Client: Which surface of the target does this nanobody cover? The target is a cytoplasmic protein from Actinomycetota.

Target sequence: MGRNDASSMGCTPNGSESTMTADDPLVTDPGHYRLLWENEHVRVLDYSDEPGDQTHPHHHPDSVMVTLTSFERQLTAGDRTAQVALDAGTAVWLAAQEHSGRNTGTTPTHTILIELKEATDTGVPTSVLGPSH

Starting nanobody: ELQLVESGGGLVQAGGSLTVSCAASGRTISDYPMAWSRQAPGKERELVAGILRRGSTINADTVKGRFTISRDNAKNTLYLQMNSLKPEDTAMYYCAATKGAFMFLSWDFDYWGQGTQVTVSG

In silico complex, binder last:
Amino acid sequence: MGRNDASSMGCTPNGSESTMTADDPLVTDPGHYRLLWENEHVRVLDYSDEPGDQTHPHHHPDSVMVTLTSFERQLTAGDRTAQVALDAGTAVWLAAQEHSGRNTGTTPTHTILIELKEATDTGVPTSVLGPSH
Amino acid sequence: ELQLVESGGGLVQAGGSLTVSCAASGRTISDYPMAWSRQAPGKERELVAGILRRGSTINADTVKGRFTISRDNAKNTLYLQMNSLKPEDTAMYYCAATKGAFMFLSWDFDYWGQGTQVTVSG
């Protein structure tokens, strides 16, 4: 397995593309996570489950999570565990992490996860409405 | 500037109850996600309970069912009601708030109080 230090060639040249790894939620929990759409800036996932359901450990990049239902869950990351009770219409920041979760309530979980991608260029739209700032 | 001052700590017997309070000044607490954290001797600080602006709550598994976070916006005060106390709950309890987004399982806060000691004997 000897490999020279071509790791400098391992830089992320395409940055905007999503890469599915073994800990990607679409791989670990395809019965709960569904791809809604994706572009060069974000990947948008729909998550749903029922009371008693549990996910495998999986990794999220930096993300915004938006709740569509009110629910109770136990979240586990490493050796830390927390119980959460979130109302529908809540938006939270999810820093890049590996975690798993279990629905501990009596209602379904339904969330939208907006995963952020690294910028690869200026990415600035060429069209602007209204006066510039 | 938001300032946070805890009070209400003390010595209590195992199985007992205690309420700790966090009086806020300088700003209105309803604008902030807030939390109670604790630090036992020789241990890392840990989240105990959190409350979001709209009242959603997060609780450490170790205190679920025993501790309740709440706030009174009219008094600009955050509370932690602690029931069924155990010696393991002995710690300095800190009130905290963030002006940023509430982060799951990675609790960075911008404002901290000085702490109030809770000691559970028996």

Consultant: It covers mainly β-strands, from about Leu75 to Gln97, using CDR2, CDR3 and a little framework. All structures and outcomes here are computed predictions, not measurements. Numbering runs sequentially along each chain, not by an antibody scheme.

Client: What does mutating the binder's phenylalanine 102 to glutamate do in CDR3?

Consultant: It ranks better and is carried forward. Glu102 keeps the backbone hydrogen bond with target Trp93 and adds packing against Val92.

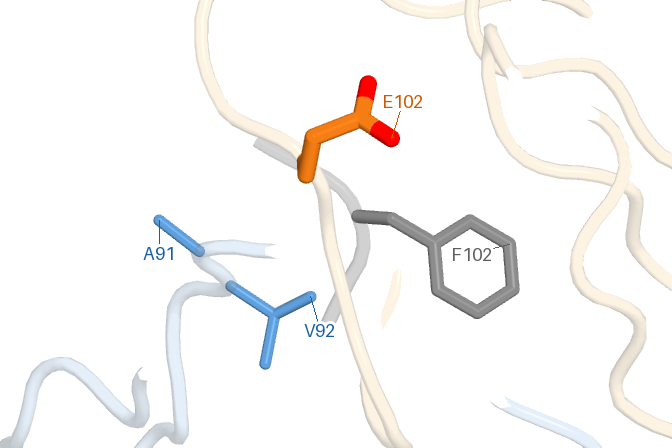
Phenylalanine 102 (gray) to glutamate (orange), with target Ala91 and Val92 in blue. The close-ups each come from a single predicted structure, whose polar contacts are dashed; the text goes by what most predictions agree on, which may be fewer bonds.

Client: And threonine 57 to tryptophan, in CDR2?

Consultant: That gives a far better predicted binder, so it stays. The backbone bond with target Ala85 remains, and the indole now lies against Gln83, Val84 and Ala85. Its broad ring probably buries strand surface that threonine cannot reach.

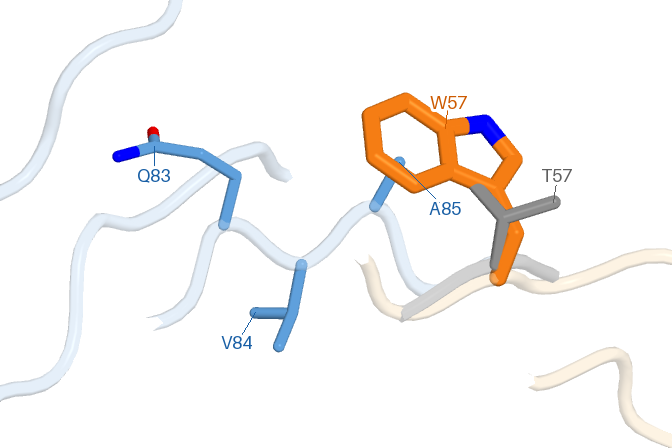
Threonine 57 to tryptophan, with target Gln83, Val84 and Ala85.

Client: How about glutamate 102 to methionine?

Consultant: It ranks far worse than the best design so far, so glutamate stays. Methionine holds the bond with target Trp93 but loses Val92. Elsewhere, binder Arg54 loses its bond to target Gly89 and binder Phe104 leaves target Met65, although binder Trp107 gains contact with target Arg80.

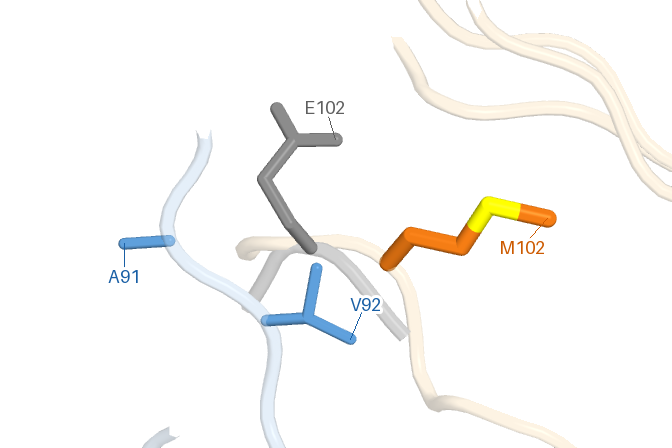
Glutamate 102 to methionine, with target Ala91 and Val92.

Client: Next door, methionine 103 to lysine?

Consultant: This is computed to be unfavorable and is dropped. Both side chains rest against target Trp93, so the contacts don't explain it; the positive charge may be unwelcome.

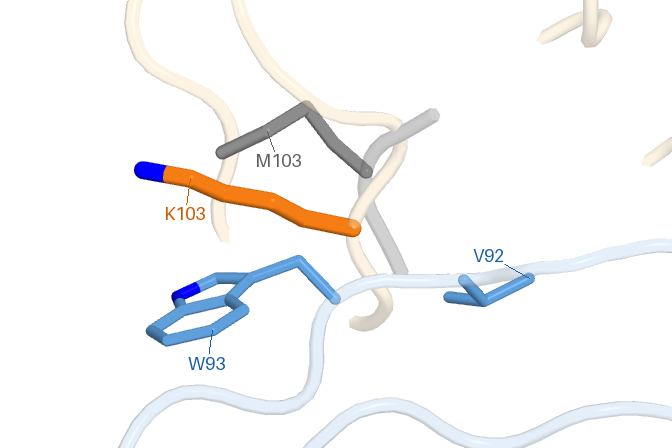
Methionine 103 to lysine, with target Val92 and Trp93.

Client: What about arginine 54 to asparagine in CDR2, with phenylalanine 104 to isoleucine in CDR3?

Consultant: The pair ranks better, and both join the best design so far. Position 54 trades a hydrogen bond to the target's Gly89 backbone for one to Thr90. Ile104 keeps hydrophobic contact with target Val92 and Leu94, giving up Met65, Leu75, Val84, Leu86 and a backbone bond with Trp93. Those losses don't explain a gain, and neither mutation can be credited alone.

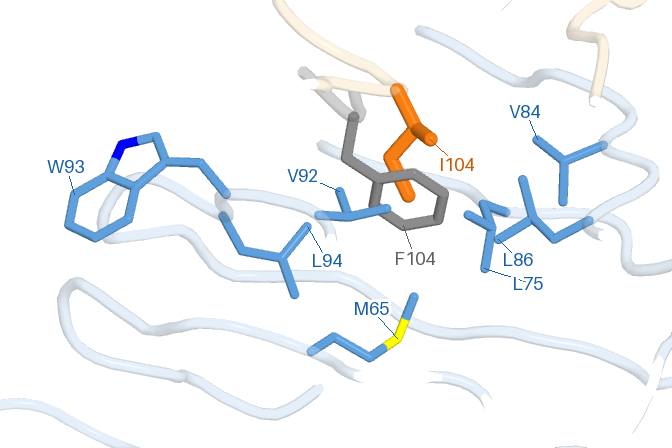
Phenylalanine 104 to isoleucine, with target residues including Leu75, Val92 and Leu94.

Client: And glutamate 102 to isoleucine?

Consultant: It is a far poorer predicted binder and is set aside. Isoleucine only grazes target Val92 and Trp93, losing glutamate's packing and backbone bond.

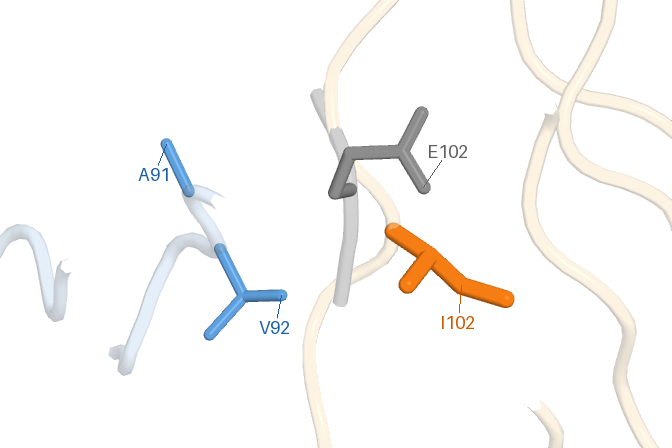
Glutamate 102 to isoleucine, with target Ala91 and Val92.

Client: What happens with methionine 103 to asparagine?

Consultant: The ranking hardly moves, and methionine stays. By now it merely brushes target Val92 and Trp93, and asparagine brushes Trp93, so little seems at stake.

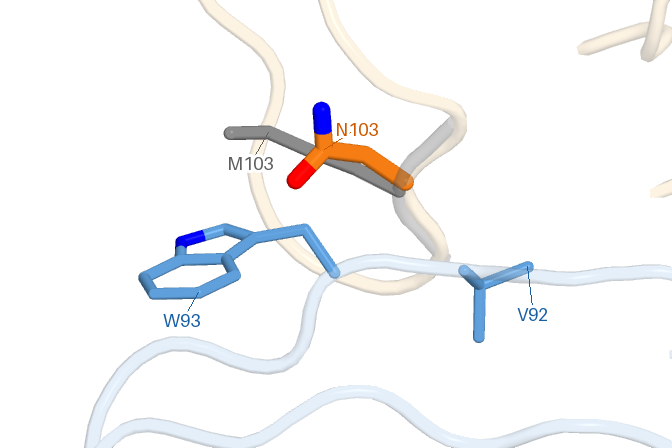
Methionine 103 to asparagine, with target Val92 and Trp93.

Client: Isoleucine 58 to methionine in CDR2, plus serine 106 to threonine in CDR3?

Consultant: This step ranks about the same, and neither is kept. Methionine sits against target Val84 as isoleucine does. Thr106 turns a faint contact with target Arg80 into a hydrogen bond, with no net benefit for the pair.

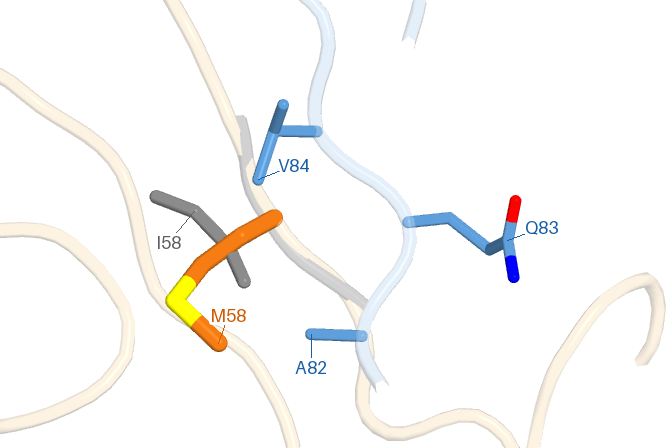
Isoleucine 58 to methionine, with target Ala82, Gln83 and Val84.

Client: Isoleucine 58 to leucine, together with glutamate 102 to isoleucine?

Consultant: They rank far worse and are discarded. Leu58 adds target Ala82 to its Val84 contact, and Ile102 retains the Val92 packing and Trp93 bond, so contacts offer no explanation. Ile102 is the likely cause, given its result alone. Since glutamate also outranks phenylalanine and methionine, its charge or polarity may be what matters.

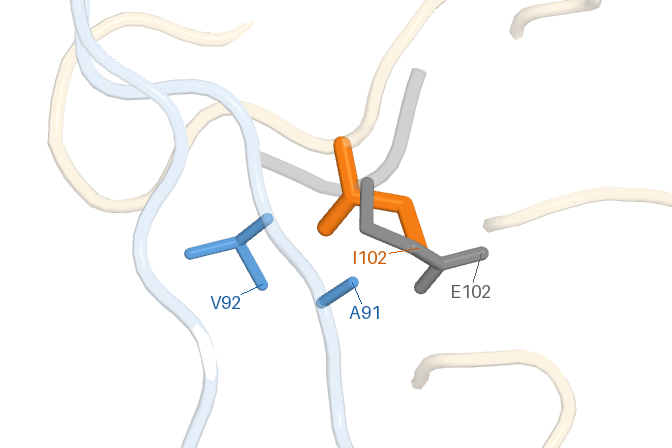
Glutamate 102 to isoleucine, beside target Ala91 and Val92.

Client: How does leucine 52 to aspartate fare in CDR2?

Consultant: It is computed to be strongly unfavorable, so leucine stays. Leucine lightly touches target Leu86 and Thr90, whereas aspartate finds no stable partner. The nanobody shifts: its Ile58 gains target Ala82, but its Glu102 loses the Trp93 bond and its Ile104 loses Leu94. A carboxylate may be costly beside this largely nonpolar patch.

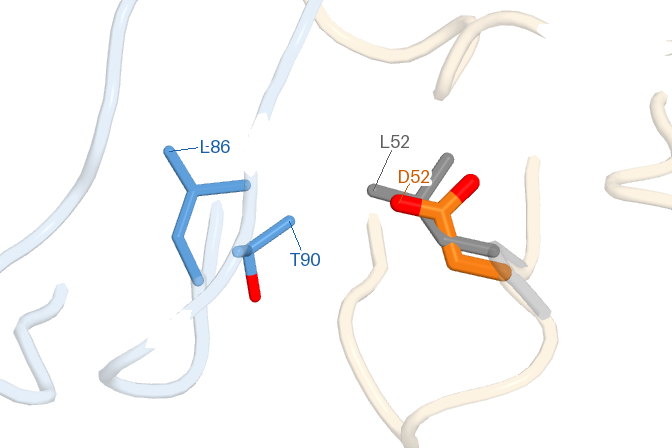
Leucine 52 to aspartate, with target Leu86 and Thr90.

Client: And methionine 103 to valine?

Consultant: Predicted binding is essentially unchanged, and valine isn't adopted. It meets target Trp93 more closely than methionine does, but binder Ile104 loses target Leu94, perhaps offsetting that.

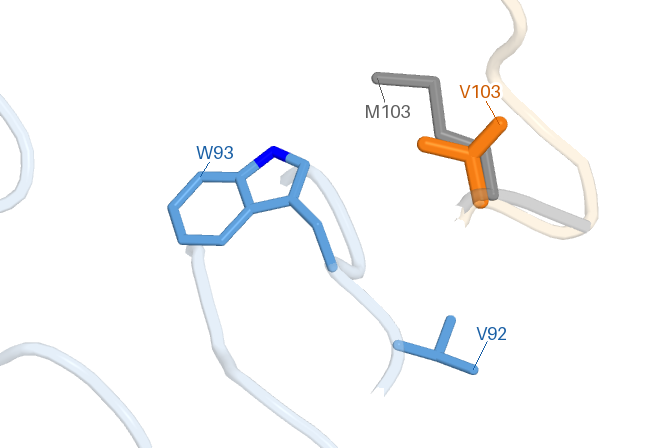
Methionine 103 to valine, with target Val92 and Trp93.

Client: What of methionine 103 to leucine with isoleucine 104 to valine?

Consultant: They roughly tie with the best design so far, which stands. Leu103 firms up the contact with target Trp93, while the shorter Val104 keeps target Val92 but no longer reaches Leu94.

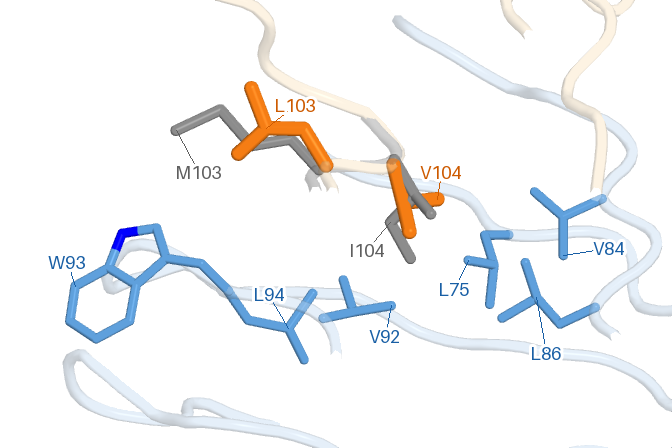
Methionine 103 to leucine and isoleucine 104 to valine, with target residues including Val92, Trp93 and Leu94.

Client: Asparagine 59 to leucine in CDR2, and leucine 105 to tyrosine in CDR3?

Consultant: The combination ranks about level and isn't carried forward. Position 59 keeps its bond with target Gln83, which needs only backbone atoms. Tyr105 extends beyond target Leu75 to Ala77, Arg80 and Gln97. Binder Trp57 regains target Val84 while binder Ile104 loses Leu94, and the wider footprint brings no overall gain.

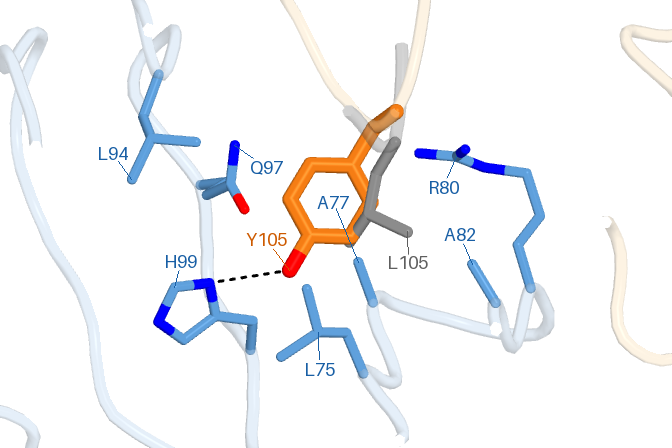
Leucine 105 to tyrosine, with target residues including Leu75, Ala77, Arg80 and Gln97.

Client: How about serine 56 to tyrosine, in CDR2?

Consultant: That makes a far poorer predicted binder, and serine stays. Serine nestles against target Leu86 and hydrogen-bonds to the Asp87 backbone. With tyrosine, the nanobody cannot be placed reliably; the ring is plausibly too bulky for that spot.

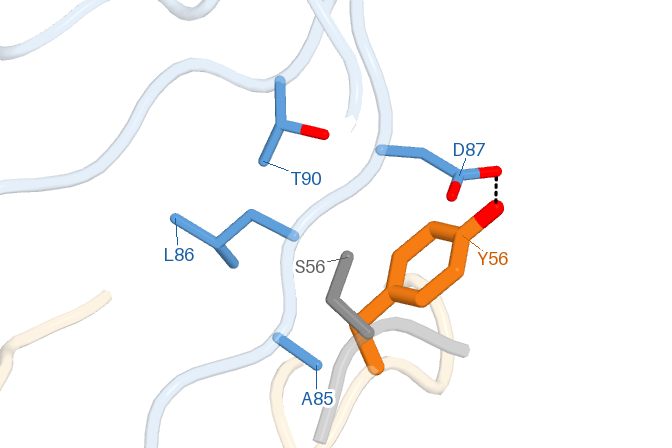
Serine 56 to tyrosine, with target Ala85, Leu86, Asp87 and Thr90.

Client: Leucine 52 to tyrosine, along with leucine 105 to aspartate?

Consultant: This step ranks worse, so both leucines remain. Tyr52 turns glancing contacts into packing with target Leu86, Thr90 and Val92. Asp105 gives up target Leu75 for a salt bridge with Arg80 and a hydrogen bond to Gln97. Binder Ile58 also gains target Ala82, and binder Ile104 a backbone bond with Trp93. Stripping water from aspartate might outweigh these gains, but either mutation could be responsible.

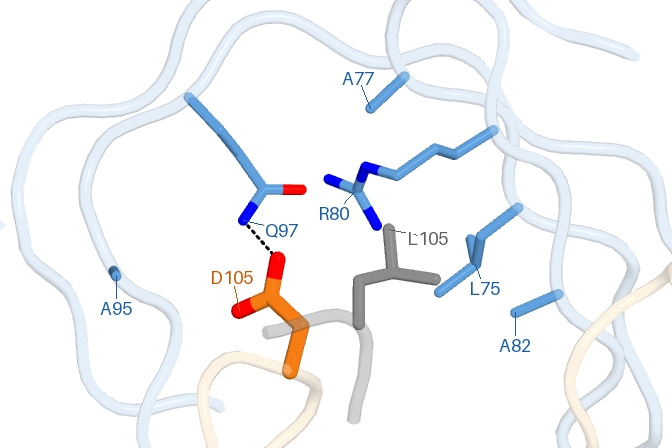
Leucine 105 to aspartate, with target residues including Leu75, Arg80 and Gln97.

Client: And isoleucine 104 to lysine?

Consultant: It is computed to be highly unfavorable, so isoleucine stays. Lysine leaves target Val92 and Leu94 and just skims Ala95, probably because its charge suits that hydrophobic surface poorly. The binder moves, its Glu102 losing target Val92 and Trp93 and its Leu105 losing Leu75, though its Ile58 picks up Ala82.

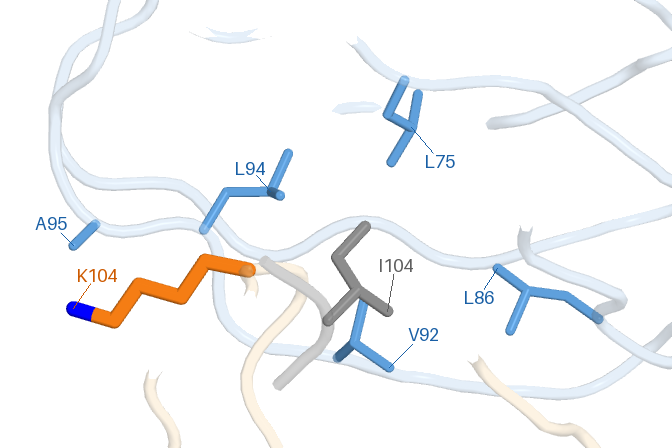
Isoleucine 104 to lysine, with target residues including Val92, Leu94 and Ala95.

Client: What does lysine 99 to arginine do in CDR3?

Consultant: It ranks much the same, and lysine is retained. Neither side chain makes lasting contact with the target.

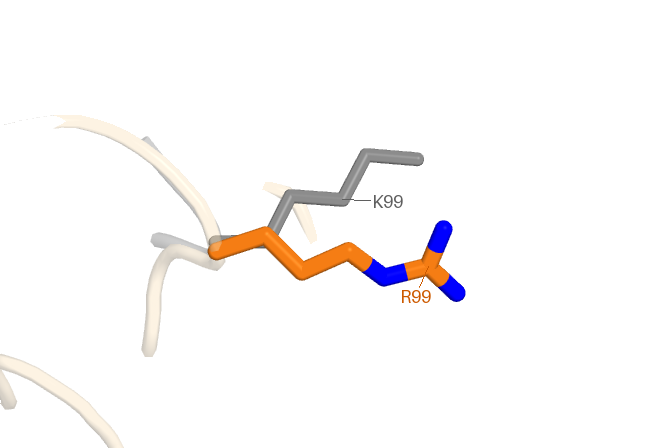
Lysine 99 to arginine, with no target residue near enough to draw.

Client: Which design ranks best overall?

Consultant: The one carrying Asn54, Trp57, Glu102 and Ile104. It is a far better predicted binder than the start, with a confidently modelled interface.

Its sequence: ELQLVESGGGLVQAGGSLTVSCAASGRTISDYPMAWSRQAPGKERELVAGILRNGSWINADTVKGRFTISRDNAKNTLYLQMNSLKPEDTAMYYCAATKGAEMILSWDFDYWGQGTQVTVSG

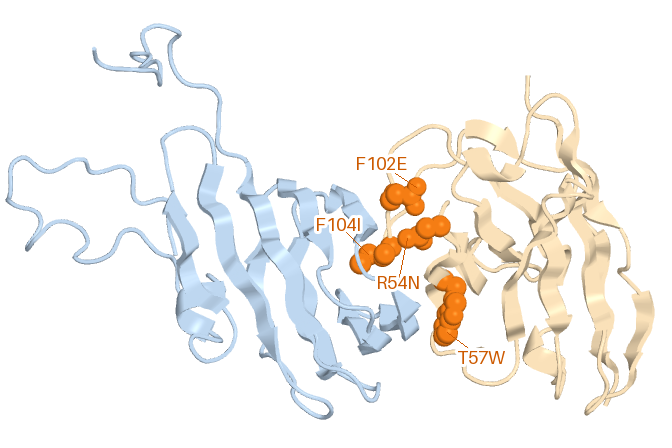
The final complex, with the target pale blue, the binder pale orange and side chains that differ from the start as orange spheres.

Client: So what does this target want from a binder?

Consultant: The predictions favor backbone pairing with its strands: binder Trp57, Asn59 and framework Asp61 with target Ala85, Gln83 and Thr81, and binder Glu102 with target Trp93. In CDR2, they favor a broad aromatic at 57, a small hydrogen-bonding serine at 56, and a hydrophobic residue at 58 over target Val84. In CDR3, they favor glutamate at 102, with nonpolar side chains at 104 and 105 covering target Val92, Leu94 and Leu75. Asn54, bonded to target Thr90, is supported only in combination with Ile104, while position 103 tolerates several uncharged residues.

They argue against hydrophobic replacements at 102, tyrosine at 56, aspartate at 52 and lysine at 103 or 104, and against assuming that extra contacts make a better predicted binder.